Q: The target is a HIRAN domain-containing protein from Lentimicrobium saccharophilum: MNRLEFLKQILAGFGGFWLAGKRAEAKPAEKPEPVSLGIMPVAGYRYYDGKKIENRIKPGDKARLKREPENKYDRDAIAVYIMGHKIGYIPRRHNPVIALMMDQQANVNATIAYVNKEEEEEGRVWVEVSV

The starting design is a 92-residue minibinder: MDELFEEFLEEFQEYQKQPMTPKNSKKFSKIYKKLKKEIKKKGGSEELLELLEEIHAMGFTGEPPHFLEPDVEILEKNGLKKAAELVKKVLQ

Computed backbone of the complex, before any changes:
């Protein structure tokens, strides 16, 4: 195994989604209007760290989406982070298209759309995903 | 308690037919909270509470219910015969 292949495996981290073109060339400065892929709950909220920061999460906050292609339960899994904390996943109903777009290097963004303060376990945090 | 758990499962099935929105999830989560409180008050097993929490979480994945044969046993052990029969039907 040569040095470049070794580095690619380490950088992939998640079992080898493939990076056919690792450097996208900068496009002309055009600012396309974002296209919403929907507003969806953060699934599994009760099992992760959302409760540690739940009073700080508000509409408009940016969330980070992280692909987990090596997730043995869901190859399309997409973890949701905010303020450095994992707070759950994109629901399976929505994640096939979003995962495909992320794997094709689309610029996928997530923003907190709604916080249902009456909920503490599931359905508290809702994100809008856009491209 | 059996009737409330059956109502919860029926609401889960109905909610699954709808778009996942805060409005559509409200009734599902309201029944969940009422059922959780009743189970704790009446001394339901920890297994039953865990099953309840797992079913509630399933409602936010957007997938059909993922029940297992042990779920039927947990419901039966806790005297929830109508709920157990509903889950058996889904497992078919």
């Amino acid at each position: 195994m040569n040095r470049l292949e070794f580095l690619k495996q380490i950088l992939a981290g998640f079992g080898g989604f493939w990076l056919a073109g690792k450097r996208a060339e900068a496009k002309p400065a055009e600012k396309p209007e974002p296209v919403s892929l929907g507003i969806m709950p953060v699934a599994g909220y009760r099992y992760y760290d959302g409760k540690k920061i739940e009073n700080r999460i508000k509409p408009g906050d940016k969330a980070r989406l992280k692909r987990e292609p090596e997730n043995k339960y869901d190859r399309d899994a997409i973890a949701v982070y905010i303020m450095g904390h994992k707070i759950g996943y994109i629901p399976r109903r929505h994640n096939p298209v979003i995962a495909l777009m992320m794997d094709q290097q689309a610029n996928v963004n997530a923003t907190i759309a709604y916080v249902n303060k009456e909920e503490e376990e599931e359905g508290r945090v809702w994100v809008e995903v856009s491209v | 308690m059996d009737e409330l758990f059956e109502e919860f499962l029926e609401e889960f099935q109905e909610y699954q037919k709808q778009p996942m929105t805060p409005k559509n999830s409200k009734k599902f989560s309201k029944i969940y909270k009422k059922l959780k409180k009743e189970i704790k008050k009446k001394g339901g097993s920890e297994e039953l509470l865990e099953l309840l929490e797992e079913i509630h979480a399933m409602g936010f994945t957007g997938e059909p219910p993922h029940f297992l044969e042990p779920d039927v046993e947990i419901l039966e052990k806790n005297g929830l015969k109508k709920a157990a029969e509903l889950v058996k039907k889904v497992l078919q």

What site does it cover?

A: The target offers a nonpolar patch around P41, Y114 and W126, basic R46, R92 and R93, and an acidic loop carrying E118, E119, E121 and E122. All structures and binding effects here come from computation rather than measurement. Each mutant is built on the template, the best binder so far.

Q: What does P22L/S29K do?

A: Binder P22, in helix 2, rests against target Y114 and W126, while S29 grazes target E119. Predicted affinity is far lower, and no reliable pose emerges to show new contacts. Proline's compact ring may suit those aromatics better than leucine, though either substitution could be responsible.

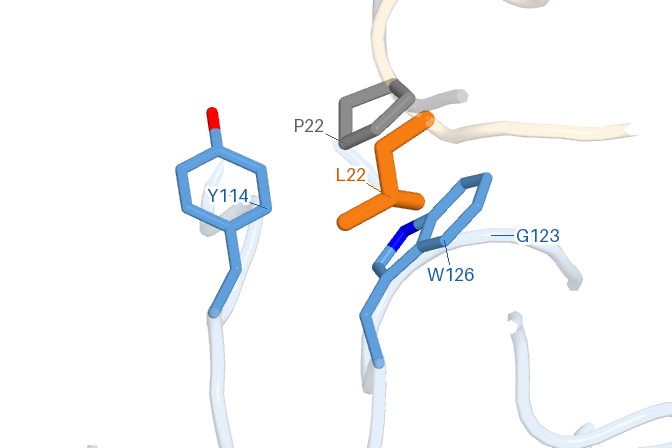
P22L is overlaid on the template's pose near target Y114, G123 and W126, with the old side chain gray, the new one orange and target residues blue. Each close-up shows one of several predicted models, with close polar atoms joined by dashes; the text counts only contacts that most of the models share.

Q: And S29D/E54D?

A: Binder S29 and E54 only brush target E119 and Y47, respectively. Predicted affinity decreases sharply, leaving the binder's placement uncertain. An aspartate at 29 might be repelled by the acidic loop, but lysine there fared badly too, so charge alone is a weak explanation.

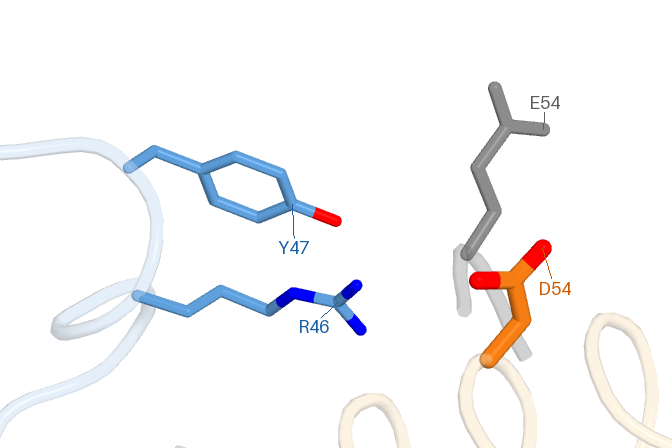
E54D is shown beside target R46 and Y47.

Q: How does P22Y/F60M fare?

A: Binder P22 meets the target's aromatic pair, and F60, in helix 3, lies against target P41, E122 and G123. The mutant has much lower predicted affinity and no dependable pose. Tyrosine may crowd the proline's niche, and flexible methionine may replace a flat ring poorly.

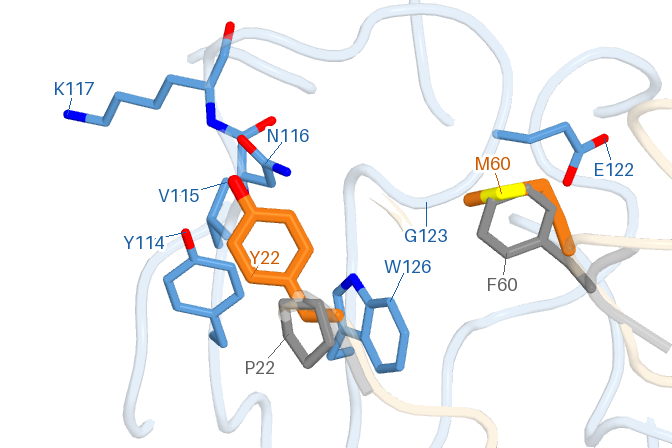
P22Y/F60M is overlaid on the template's pose near target Y114, E122, G123 and W126.

Q: What about M20N/H56D?

A: Binder M20, in a loop, touches target P41, P91 and R93. H56, in helix 3, hydrogen-bonds to target R46 and leans on it and E122. Predicted affinity decreases greatly, and the new contacts are unresolved. Asparagine may be too short to fill methionine's place, while aspartate would bring negative charge near E122.

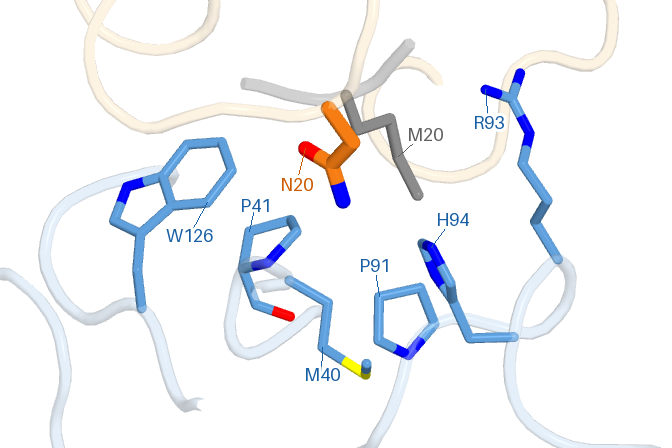
M20N is laid onto the template's pose beside target P41, P91, R93 and H94.

Q: What happens with Q16M/H56R?

A: Binder Q16, in helix 1, hydrogen-bonds to target R93 through both backbone and side chain, and H56 sits against target R46 and E122. Predicted affinity is far lower, with no settled arrangement. Methionine cannot make glutamine's side-chain bond, and arginine might crowd or repel R46.

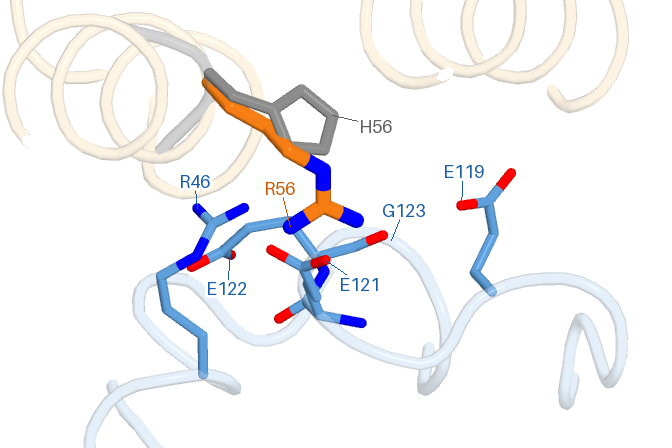
H56R is overlaid on the template's pose near target R46, E121 and E122.

Q: And K36H/A57W?

A: Binder K36, in helix 2, forms a salt bridge with target E121, and A57, in helix 3, nestles against target Y47 and E122. There is a large decrease in predicted affinity. No pose is trustworthy, but a mostly neutral histidine probably weakens the bridge, and tryptophan may not fit where a methyl group did.

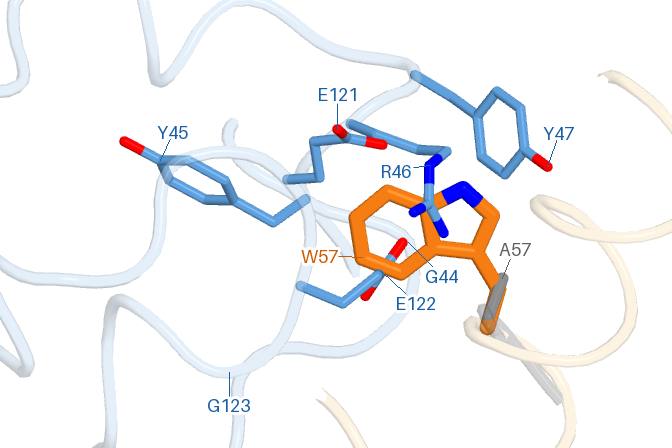
A57W is laid onto the template's pose among target R46, Y47 and E122.

Q: What comes of Q16H/M20Q?

A: Binder Q16 hydrogen-bonds to target R93, and M20 lies across target P41, P91 and R93. Predicted affinity increases, and this mutant becomes the template. H16 keeps just the backbone bond to R93, while Q20 still touches P41 and gains a hydrogen bond to target H94. Glutamine may help by pairing methionine's reach with a polar tip, although neither substitution is tested alone.

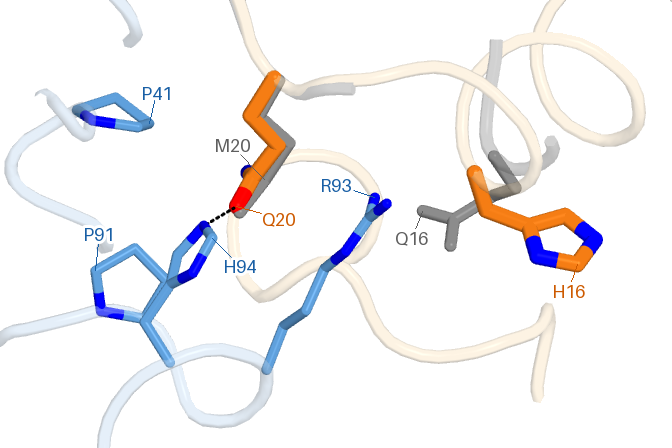
Q16H/M20Q is shown with target P41, P91, R93 and H94.

Q: On that template, what does S25R/A57M do?

A: Binder S25, in helix 2, tucks against target W126, and A57 against target Y47. Predicted affinity is much lower, and the binder has no clear position. Both substitutions put long side chains where small ones meet aromatic rings, so crowding is plausible.

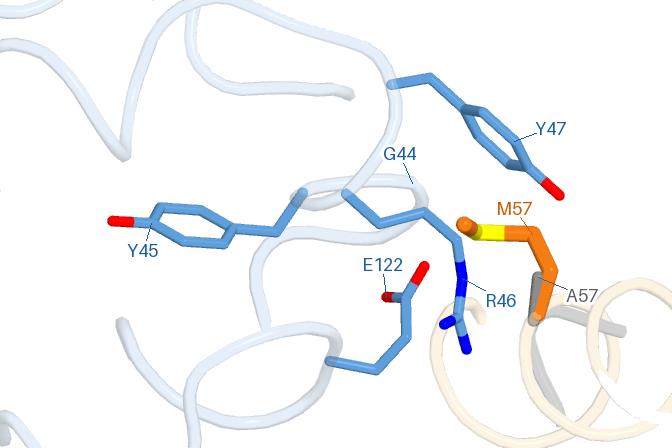
A57M is overlaid on the template's pose near target R46, Y47 and E122.

Q: How about Q18E/E63K?

A: Both are binder loop positions: the backbone of Q18 hydrogen-bonds to target R93, and E63 rests on target R92. Predicted affinity decreases steeply, without a reliable pose. Lysine may be repelled by R92, whereas a backbone bond at 18 should depend less on the side chain.

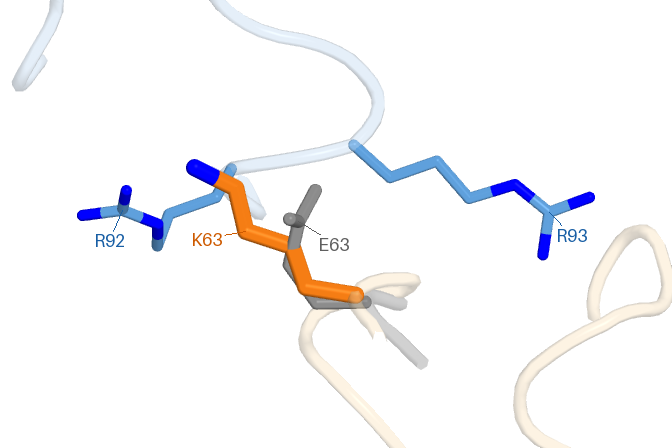
E63K is laid onto the template's pose beside target R92 and R93.

Q: And Q20R/P22M?

A: Binder Q20 touches target P41 and bonds to H94, while P22 sits on target Y114 and W126. Far lower predicted affinity results, and new contacts cannot be assigned. Arginine would add positive charge near target R93. Methionine also joins leucine and tyrosine in hinting that proline's shape or rigidity matters, though each comes with another change.

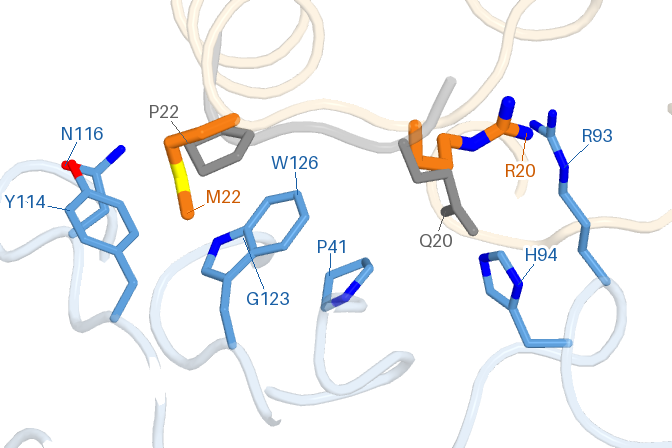
Q20R/P22M is overlaid on the template's pose near target P41, R93, H94, Y114 and W126.

Q: What is the effect of Q13E/Y32L?

A: Binder Q13, in helix 1, has no lasting target contact. Y32, in helix 2, hydrogen-bonds to target R46 and E121 and lies against the latter. Predicted affinity decreases greatly, and the docking becomes uncertain. The likelier cause is leucine, which has no hydroxyl to link those oppositely charged residues.

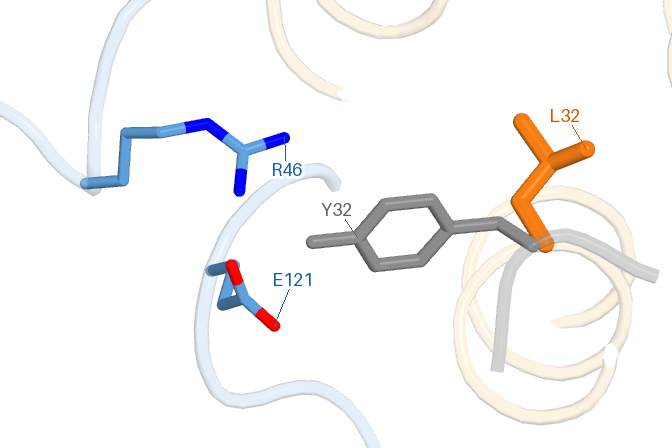
Y32L is laid onto the template's pose beside target R46 and E121.

Q: What about P19D/A57G?

A: Binder P19, in a loop, skims target R93, and A57 meets target Y47. Predicted affinity is far lower, with no convincing pose. Glycine removes the methyl contact and tends to destabilize helices, while losing proline may loosen the loop.

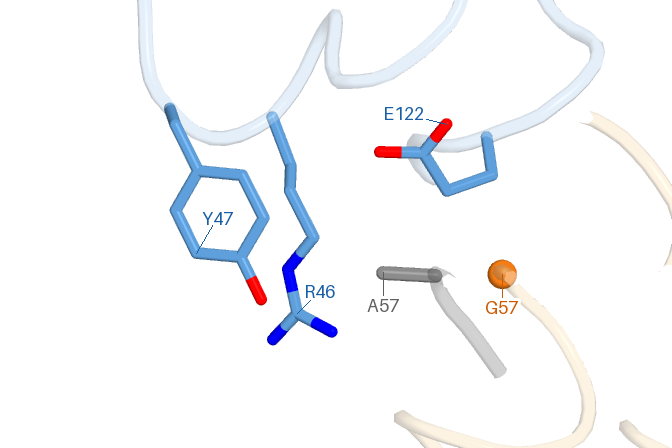
A57G is shown near target R46, Y47 and E122.

Q: How does S25A/E63K turn out?

A: Binder S25 contacts target W126, and E63 contacts target R92. A large decrease in predicted affinity follows, and the interface is unresolved. Both mutants carrying E63K fare badly, which supports repulsion by R92 without showing that S25A is harmless.

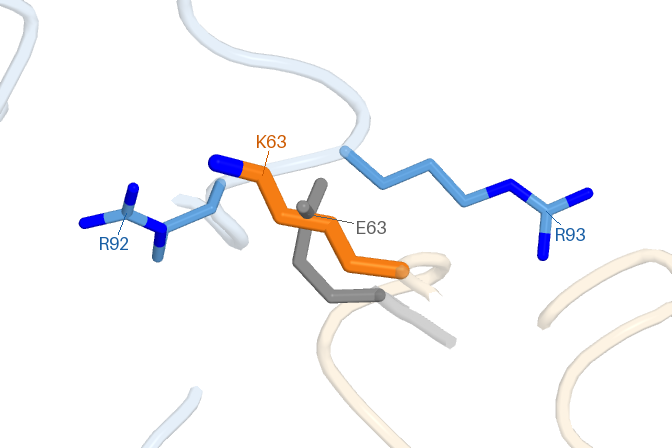
E63K is overlaid on the template's pose next to target R92 and R93.

Q: And H16R/T21V?

A: The backbone of binder H16 bonds to target R93, while T21, in the loop, only grazes target W126. Predicted affinity is much lower, and no pose can be trusted. The old contacts explain little, though arginine might repel R93, or valine might alter the turn into helix 2.

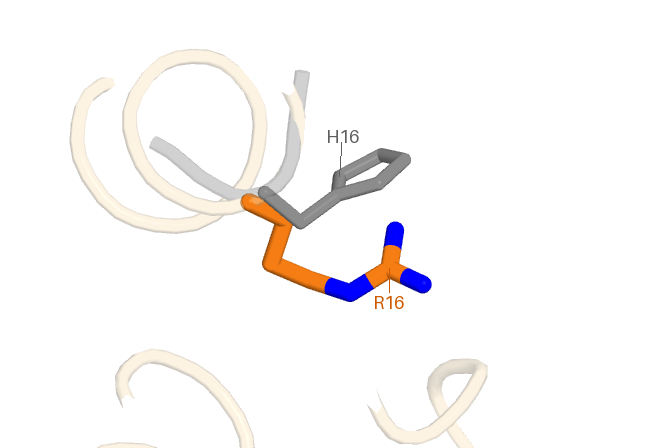
H16R is laid onto the template's pose, with no target residue close enough to draw.

Q: What does F12Y/L68K do?

A: Neither binder F12, in helix 1, nor L68, in a loop, touches the target consistently. Predicted affinity is higher, making this the template, with Q16H/M20Q retained. Y12 and K68 make no steady contact either, so the interface does not explain the gain. An indirect effect of more polar side chains on the binder's fold is possible.

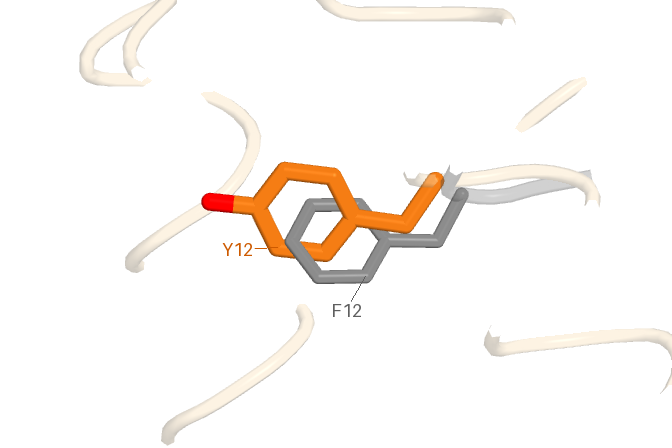
F12Y is shown with no target residue near enough to draw.

Q: What happens with Q20I/A57E?

A: Binder Q20 engages target P41 and H94, and A57 abuts target Y47. Predicted affinity decreases sharply, leaving no dependable placement. Isoleucine's side chain cannot hydrogen-bond to H94, and glutamate may be too large for position 57 and too near the target's acidic loop.

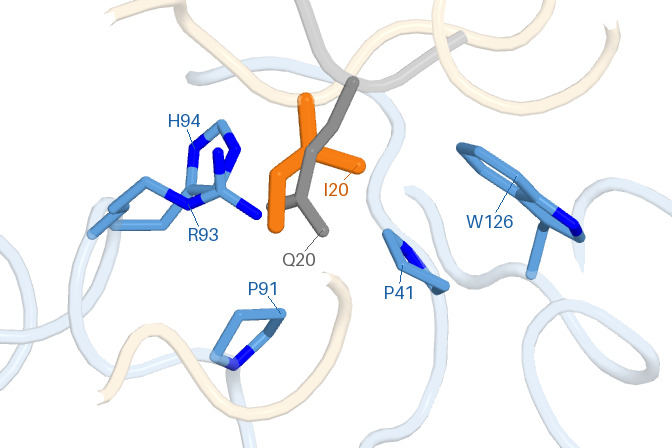
Q20I is shown among target P41, P91, R93, H94 and W126.

Q: And F60Y/E63L?

A: Binder F60 covers target P41, E122 and G123, and E63 lies against target R92. Predicted affinity is far lower. Y60 and L63 keep those same partners, but elsewhere binder K26 loses a salt bridge to target E118, and binder Y32 no longer rests against target E121. The added hydroxyl or the lost charge may shift the binder enough to loosen helix 2's hold.

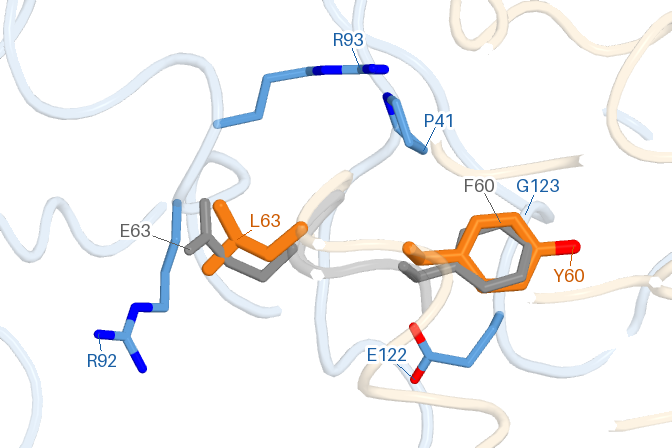
F60Y/E63L is shown with target P41, R92, R93, E122 and G123.

Q: Which design is best overall?

A: The one carrying F12Y/Q16H/M20Q/L68K, which has far higher predicted affinity than the start and a confidently modelled interface: MDELFEEFLEEYQEYHKQPQTPKNSKKFSKIYKKLKKEIKKKGGSEELLELLEEIHAMGFTGEPPHFKEPDVEILEKNGLKKAAELVKKVLQ

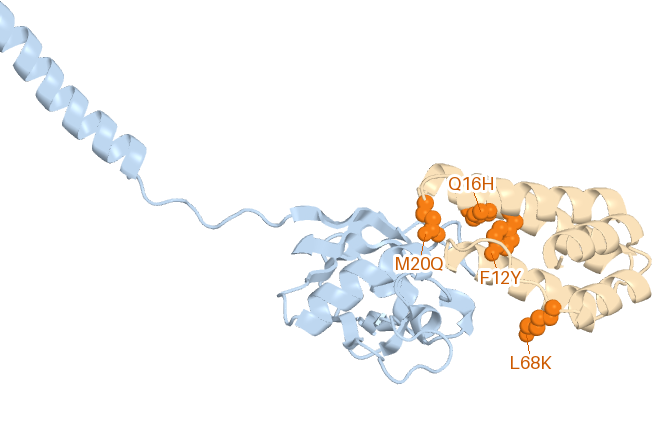
The final complex has the target in pale blue and the binder in pale orange, with the side chains of F12Y/Q16H/M20Q/L68K as orange spheres.

Q: What does this target want from a binder?

A: The predictions favor compact side chains against the target's aromatics: binder P22 on Y114 and W126, S25 on W126, and A57 on Y47. They also favor phenylalanine at binder 60, over target P41, E122 and G123, and glutamine at binder 20, reaching target P41 and H94.

Along the acidic loop, they favor binder K26, K33 and K36 paired with target E118, E119 and E121, with binder Y32 linking target R46 and E121, and binder H56 against target E122. Target R93 takes backbone hydrogen bonds from binder H16, Q18 and T61, while target R92 meets binder T61 and E63. Away from the interface, binder Y12 and K68 are favored together.

Because substitutions come in pairs, each single preference is an inference. The predictions argue against replacing binder P22, Y32, H56 or F60, against bulk or glycine at 57, and against positive charge facing target R92 and R93.